The target was the plasmid stabilization system protein of Salinisphaera sp.

Target sequence: MQAAKLKPYPWKRLWRTFAAGTVVQIEFLRAARAEAREQAAYYQEIEAGLDECFIDELDRILALLSAYPAIGQRIAEDVRRLDLTGFPHAVVYRLEQGRLLILAISHHRRRPGYWRGRLSN

Starting nanobody, numbered sequentially along the chain: DVQLVESGGGVVQPGGSLRLSCVASGYTLGITYEGWYRQAPGKEREKVAHINGGSKTKYADSAKGRFTISRDESKNTVYLQMNSLRPEDTAAYYCRAIQAEKGRFYWGQGTLVTVSS

In silico complex, binder last:
């Protein structure tokens, strides 16, 4: 099996609504959304069920960020990161008034700061 | 080195129960994924159950309601409690552990379960 045979991972399965009882909205940049989908598809390919573990941990991190937006380590003026437990990824996000903008689901082996181009036109 | 060692297999009558254990050494369980798989003669290996780092569990349809996966982190052990066993459950049962952060995937040696009258 090669990458072209991986099923597209549906966004609804990756995303859960945090809207009940919260004022902080979480929004994904298109590139961050693609990274989450690609990693879920990869884990589904190598071990059925591991994709669900990845989604559960990502959902846990997003819920934590919705409740405590400033909990991530600051890595630039308005950009923070928070690592997933048990997976080699971090959520890189921009803390804005009224929302958290997810810039990347960053694999630890990616070049530091590769997502910076996503902040500009 | 990492080892996963299964035990608790044996011969039981239909309707019986067994508890399988998988003890890990060189690796701390409970981080990403532990699972139980089985392979009957002439069939492909199939997942029975898994438990993730947050202790969330999932079961194959054939196991729901009869089998329970659990983990005791103090003993570095994952269990499969199998109740209401059927002849169709006859298989070699394998422990699986995944440390996704390090890209490491492990299998145990297997333990044989035979359900026959």
């Amino acid at each position: 099996m090669q990458a072209a045979k991986l099923k597209p991972y549906p966004w609804k399965r990756l995303w859960r609504t945090f809207a009940a009882g919260t004022v902080v909205q979480i929004e994904f940049l298109r590139a961050a959304r693609a990274e989450a989908r690609e990693q879920a598809a990869y884990y589904q390919e190598i071990e059925a069920g591991l994709d669900e573990c990845f989604i559960d941990e990502l959902d846990r991190i997003l819920a934590l960020l919705s409740a405590y937006p400033a909990i991530g380590q600051r890595i630039a003026e308005d950009v923070r990161r928070l690592d997933l437990t048990g997976f080699p990824h971090a959520v890189v996000y921009r803390l804005e008034q009224g929302r958290l903008l997810i810039l990347a689901i960053s694999h630890h082996r990616r070049r530091p700061g590769y997502w910076r181009g996503r902040l500009s036109n | 080195d990492v080892q996963l060692v299964e035990s608790g297999g044996g011969v039981v009558q239909p309707g019986g129960s067994l508890r399988l254990s998988c003890v890990a050494s060189g690796y701390t369980l409970g981080i990403t994924y532990e699972g139980w798989y089985r392979q009957a003669p002439g069939k492909e290996r199939e997942k029975v159950a898994h438990i993730n780092g947050g202790s969330k569990t999932k079961y194959a349809d054939s196991a729901k309601g009869r089998f329970t996966i659990s983990r005791d982190e103090s003993k570095n052990t994952v269990y499969l409690q199998m109740n209401s066993l059927r002849p169709e459950d006859t298989a070699a049962y394998y422990c699986r552990a995944i440390q996704a952060e390090k890209g490491r995937f492990y299998w145990g040696q297997g333990t044989l379960v035979t359900v026959s009258s």

All structures and binding outcomes were predicted by computation, and none came from experiment.

## Round 1

The combined binder substitutions T32I in CDR1 and R96H and E101F in CDR3 were predicted to be strongly deleterious. Originally, T32 hydrogen-bonded to the backbone of target G86, R96 formed a salt bridge with target E47, and E101 lay against target F87 and P88. The variant could not be placed reliably on the target. Histidine, shorter than arginine and mostly uncharged, would probably lose the salt bridge, but the three effects could not be separated.

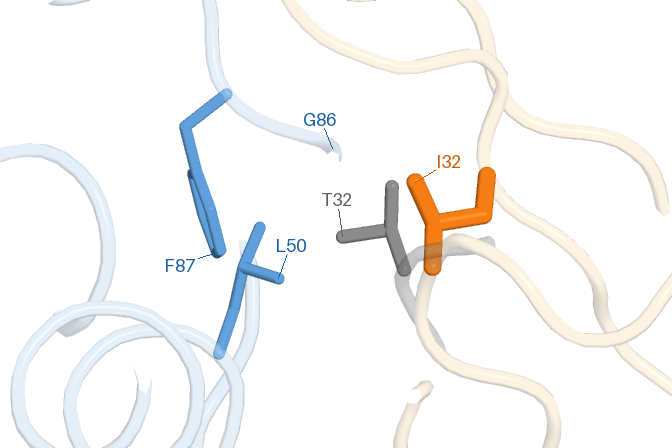
T32I overlaid on the earlier pose, with the old side chain in gray, the new one in orange and target L50, G86 and F87 in blue. In every panel, a dashed line is a polar contact in that particular model; the text goes by what most predictions agree on, which may be fewer bonds.

## Round 2

With A100L alone in CDR3, predicted binding was much weaker than for the starting design. The alanine methyl group had rested against target F87, and with leucine no dependable binding mode emerged. Although leucine suits an aromatic neighbor chemically, it may have projected too far for the available space.

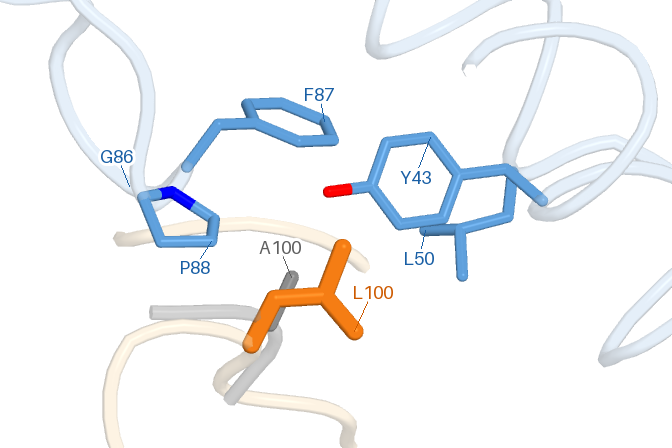
A100L among target Y43, L50 and F87.

## Round 3

Introducing Y33A, A100P and E101A into the starting design was computed to be highly unfavorable. In CDR1, Y33 had covered target G49, L50 and C53, while both CDR3 residues had touched target F87. The new complex was too uncertain to interpret. The two truncations plausibly removed contact surface, but no single substitution could be blamed.

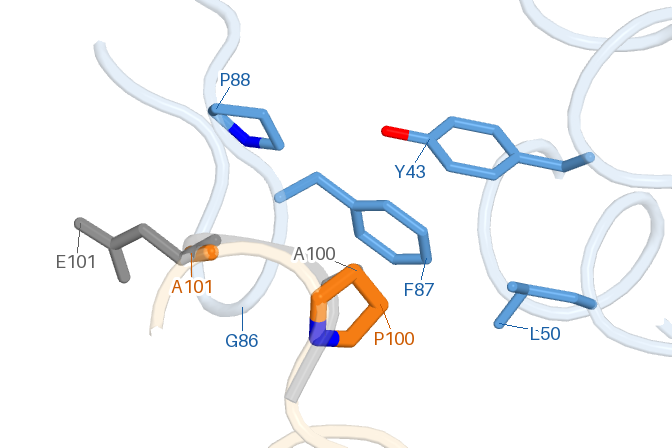
A100P and E101A near target Y43, L50, F87 and P88.

## Round 4

The CDR2 substitutions N52F and G54N made the nanobody less likely to bind than the starting design, by the model. N52 had contacted target C53 and hydrogen-bonded to target D56, whereas G54 had no consistent partner. The variant's orientation was unresolved, but phenylalanine's inability to make that hydrogen bond offered one explanation.

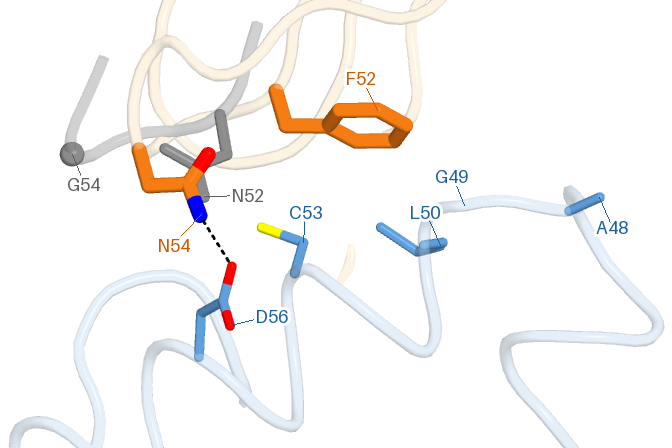
N52F and G54N near target G49, C53 and D56.

## Round 5

Predicted binding fell far below that of the starting design with Y33Q and F105I. Both removed aromatic rings, one from CDR1 over target G49, L50 and C53, the other from CDR3 against target I46. The smaller replacements may have covered these surfaces poorly, although no trustworthy complex was available to confirm this.

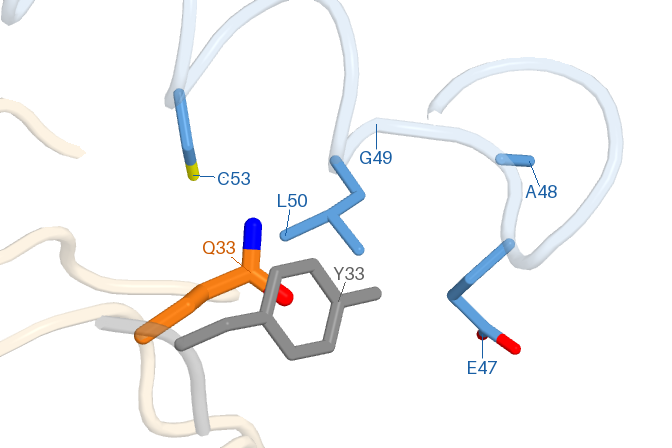
Y33Q beside target E47, G49, L50 and C53.

## Round 6

Together, T32V, G54N and A100P were predicted to be beneficial. Whereas binder A100 had contacted only F87, proline reached target Y43, L50 and F87, suggesting that its compact ring fitted this hydrophobic patch and perhaps stiffened CDR3. V32 gave up threonine's hydrogen bond but lay against target G86 and F87. N54 only grazed target D56, and binder N52 lost its contact with target C53. The individual contributions were not isolated, and all three substitutions were carried forward in the best design so far.

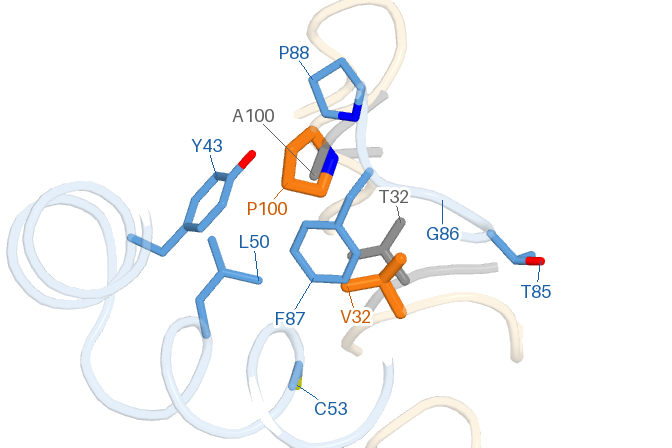
T32V and A100P with target Y43, L50, G86 and F87.

## Round 7

Adding E101M and K102R in CDR3 gave stronger predicted binding. In the preceding design, E101 had contacted target G86 and F87, with a main-chain hydrogen bond to G86. Methionine preserved these interactions and extended to target P88 and H108, plausibly because a flexible nonpolar chain suited these rings better than a carboxylate. R102 found no regular partner, though a contribution could not be excluded. Both substitutions were retained.

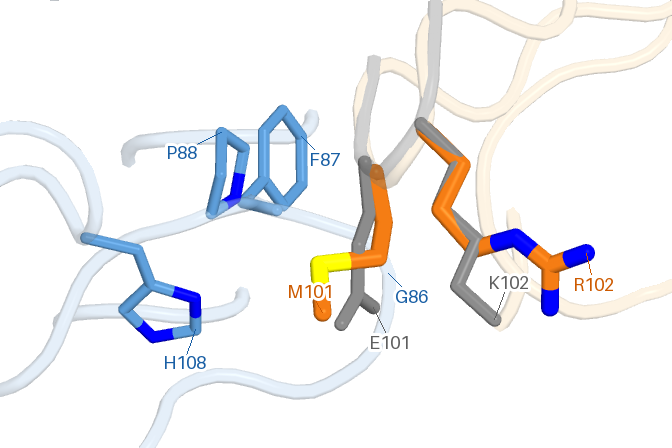
E101M and K102R near target G86, F87, P88 and H108.

## Round 8

The set Y33I, I98R and Q99E was computed to be very unfavorable relative to the best design so far. In that design, Y33 hydrogen-bonded to target E47, I98 leaned on target E47 and L50, and Q99 brushed target G86. No credible arrangement was found for the variant. Losing the tyrosine hydroxyl and placing a charge beside target L50 were both possible causes.

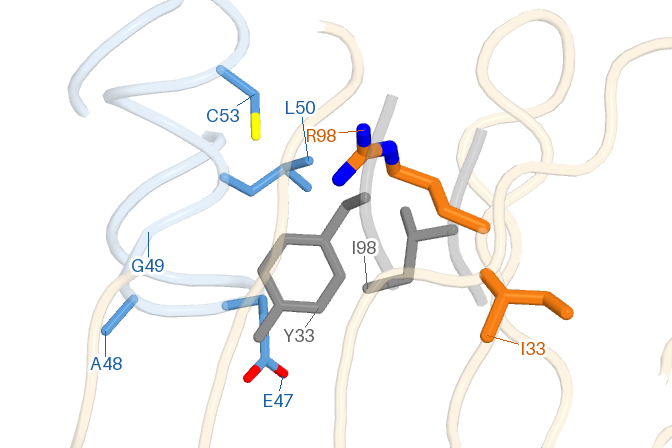
I98R and Y33I superimposed on the earlier pose, near target E47, L50 and C53.

## Round 9

The single CDR3 substitution G103D was computed to be favorable. Glycine had made no persistent contact, whereas aspartate formed a salt bridge with R109 in a target loop. This added charge pair was the likely source of the gain, and D103 joined the best design so far.

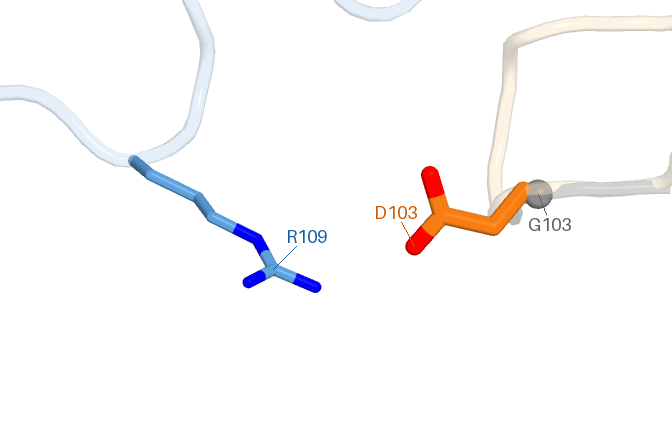
G103D and target R109.

## Round 10

Pairing N52F with F105I made predicted binding much weaker. In the best design so far, N52 again touched target C53 and hydrogen-bonded to target D56. Phenylalanine lay across target G49, L50 and C53 without that bond, while I105 scarcely reached target I46, the partner of F105. Binder K56 gained a salt bridge with target E52, but binder Y33 left target C53, and binder K47 and M101 lost their hydrogen bonds to the target backbone at A48 and G86, respectively. These scattered losses suggested that the interface had shifted.

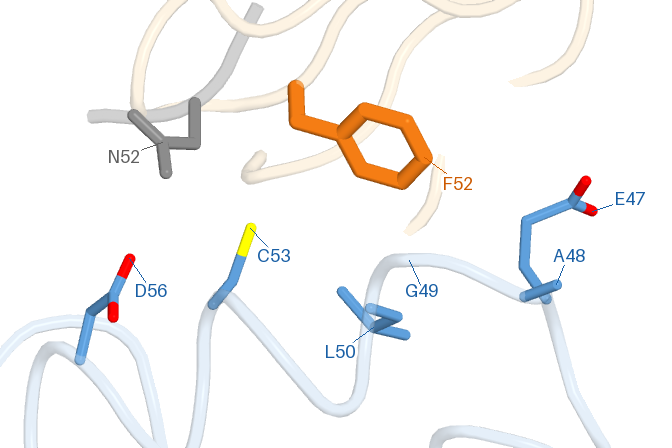
N52F with target G49, L50, C53 and D56.

## Round 11

On its own, N52F was predicted to be strongly deleterious. The nanobody no longer had a well-defined position on the target, so this substitution was damaging even with F105 intact. A small polar amide apparently fitted the target helix at C53 and D56 better than a bulky ring unable to hydrogen-bond.

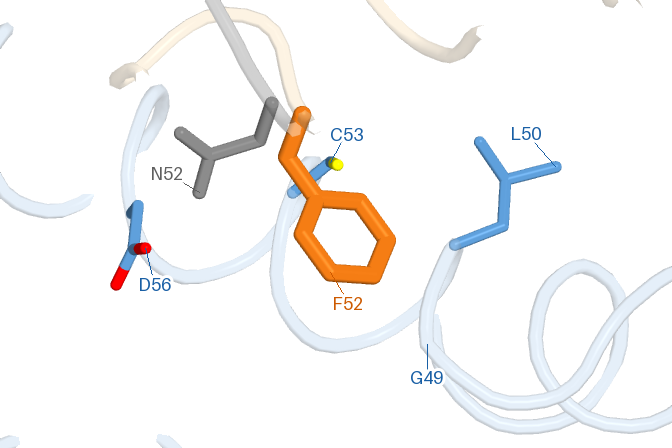
N52F alone, near target C53 and D56.

## Round 12

A variant carrying Y33A and N52F was far less likely to bind, by the model, than the best design so far. The substitutions removed side-chain hydrogen-bond donors to target E47 and D56, and both altered residues that had touched target C53. The resulting geometry was uncertain, with no sign that shrinking binder residue 33 made useful room for phenylalanine.

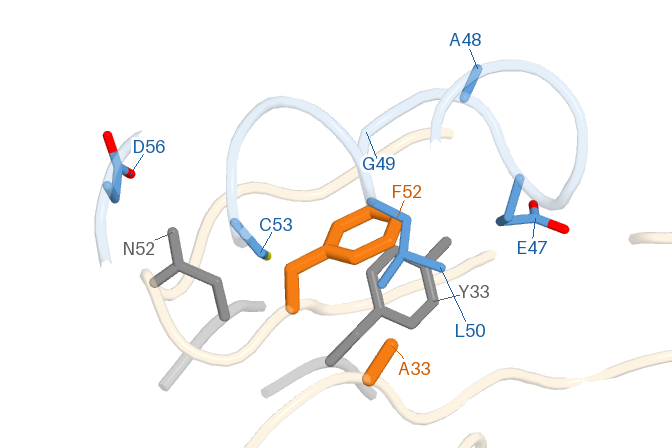
N52F and Y33A near target E47, C53 and D56.

## Round 13

Y33A combined with S55G was computed to be highly unfavorable. Binder S55 in CDR2 had no lasting contact, so loss of the tyrosine's interactions with target E47 and C53 was the simpler explanation. Glycine might also have loosened the loop, and the modelled complex was too unreliable to distinguish these possibilities.

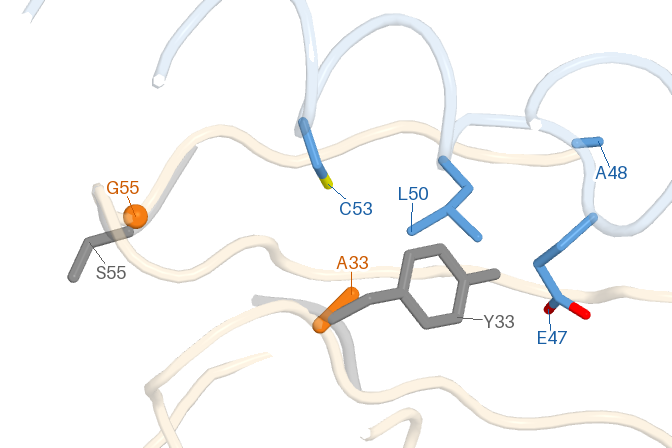
Y33A and S55G with target E47, L50 and C53.

## Round 14

Predicted binding was weaker with R96Y at the base of CDR3. Tyrosine still touched target E47 but could not reproduce arginine's salt bridge. A new hydrogen bond from binder Y33 to the backbone of target A48 did not compensate, suggesting that positive charge mattered more here than contact alone.

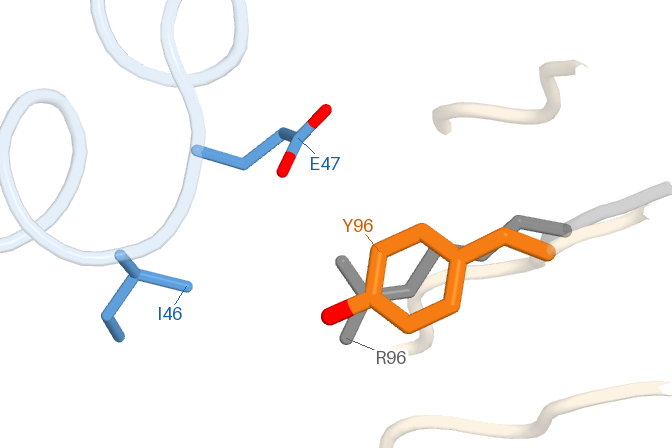
R96Y beside target I46 and E47.

## Round 15

Y33A by itself was predicted to be severely deleterious. Tyrosine had spanned target E47 and C53 and hydrogen-bonded to E47, and without it no convincing complex formed in the model. A methyl group presumably could replace neither the broad ring nor its hydroxyl.

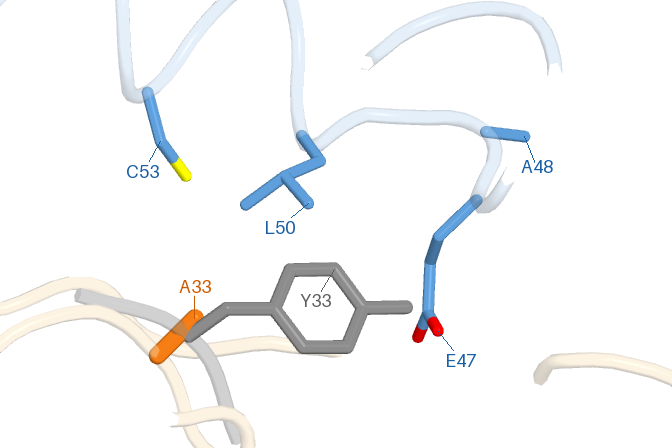
Y33A near target E47 and C53.

## Round 16

With N52F, G53M and Q99E, the nanobody was much less likely to bind, by the model. Binder M53 reached target C53, E57 and F87 from a CDR2 position that had lacked stable contacts. However, F52 lay on target G49 and C53 without bonding to target D56, and E99 lost glutamine's marginal contact with target G86. Binder Y33 and Y37 also lost packing against target C53 and E47, respectively, and binder K47 lost its hydrogen bond to target A48. The added surface apparently did not offset these losses.

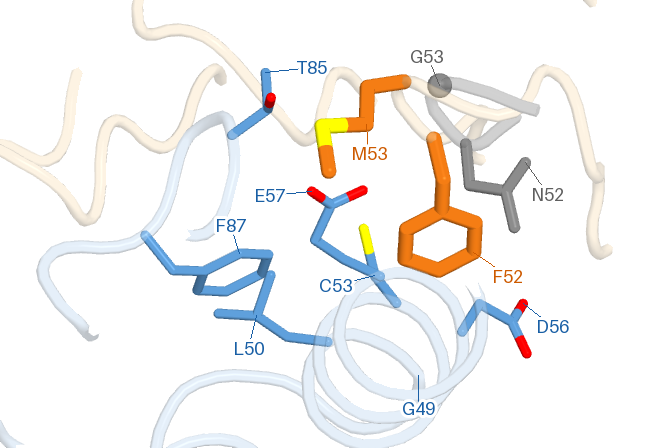
N52F and G53M with target C53, D56, E57 and F87.

## Round 17

The combination of N52F, G53M and F105I was computed to be unfavorable against the best design so far. F52 and M53 made the same contacts as in round 16, with the same losses at binder Y33, Y37 and K47, and I105 only skimmed target I46. The penalty was smaller than in round 10, which differed only in lacking G53M, so methionine appeared to compensate partly in this background.

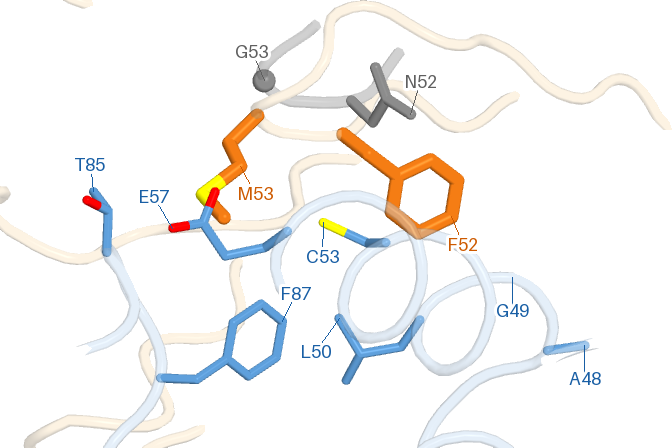
N52F and G53M near target G49, C53, E57 and F87.

## Round 18

Y33I alone gave much weaker predicted binding. The variant had no reliably defined interface. Isoleucine was hydrophobic but lacked the flat ring and hydroxyl with which tyrosine had engaged target E47 and C53, suggesting that nonpolar bulk was insufficient at this position.

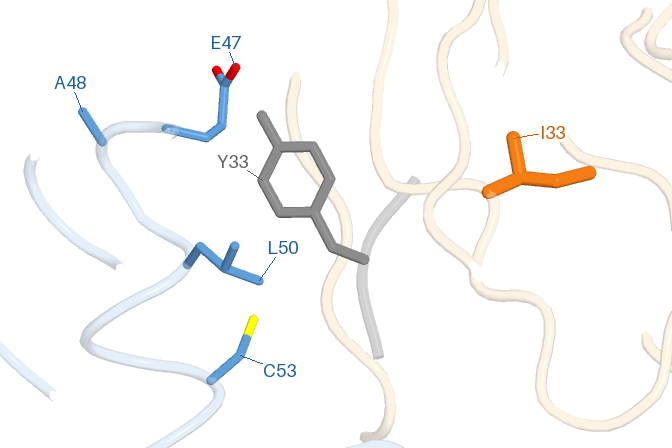
Y33I overlaid on the earlier pose, near target E47, L50 and C53.

## Final design and interface preferences

The best design overall came from round 9 and carried T32V, G54N, A100P, E101M, K102R and G103D. Its predicted binding was much stronger than that of the starting nanobody, and its interface was modelled with confidence.

Final sequence: DVQLVESGGGVVQPGGSLRLSCVASGYTLGIVYEGWYRQAPGKEREKVAHINGNSKTKYADSAKGRFTISRDESKNTVYLQMNSLRPEDTAAYYCRAIQPMRDRFYWGQGTLVTVSS

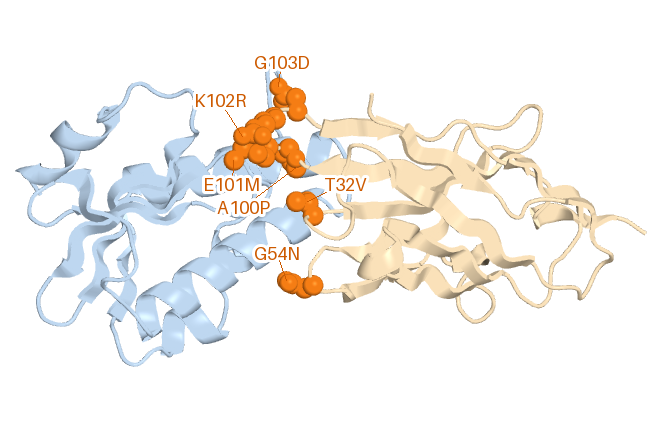
The final complex, with the target in pale blue, the binder in pale orange and side chains differing from the start as orange spheres.

The predictions favored nonpolar side chains against the target's hydrophobic surface. Compact P100 met target Y43, L50 and F87, while V32 and M101 covered the target loop at G86 and F87, with methionine extending to P88 and H108. These three residues were supported only as parts of combinations. Binder I98 and F105 supplied further packing against target L50 and I46, respectively.

Around this patch, the predictions favored complementary charges and hydrogen bonds. Target E47 was engaged by binder Y33, Y37, K47 and R96, target D56 by binder N52 and K56, target E52 by binder K58, and target R109 by binder D103. The clearest changes to avoid in the binder, by the model, were replacing Y33 with an aliphatic residue, exchanging the small polar N52 for phenylalanine, removing the charge of R96 and placing leucine at position 100.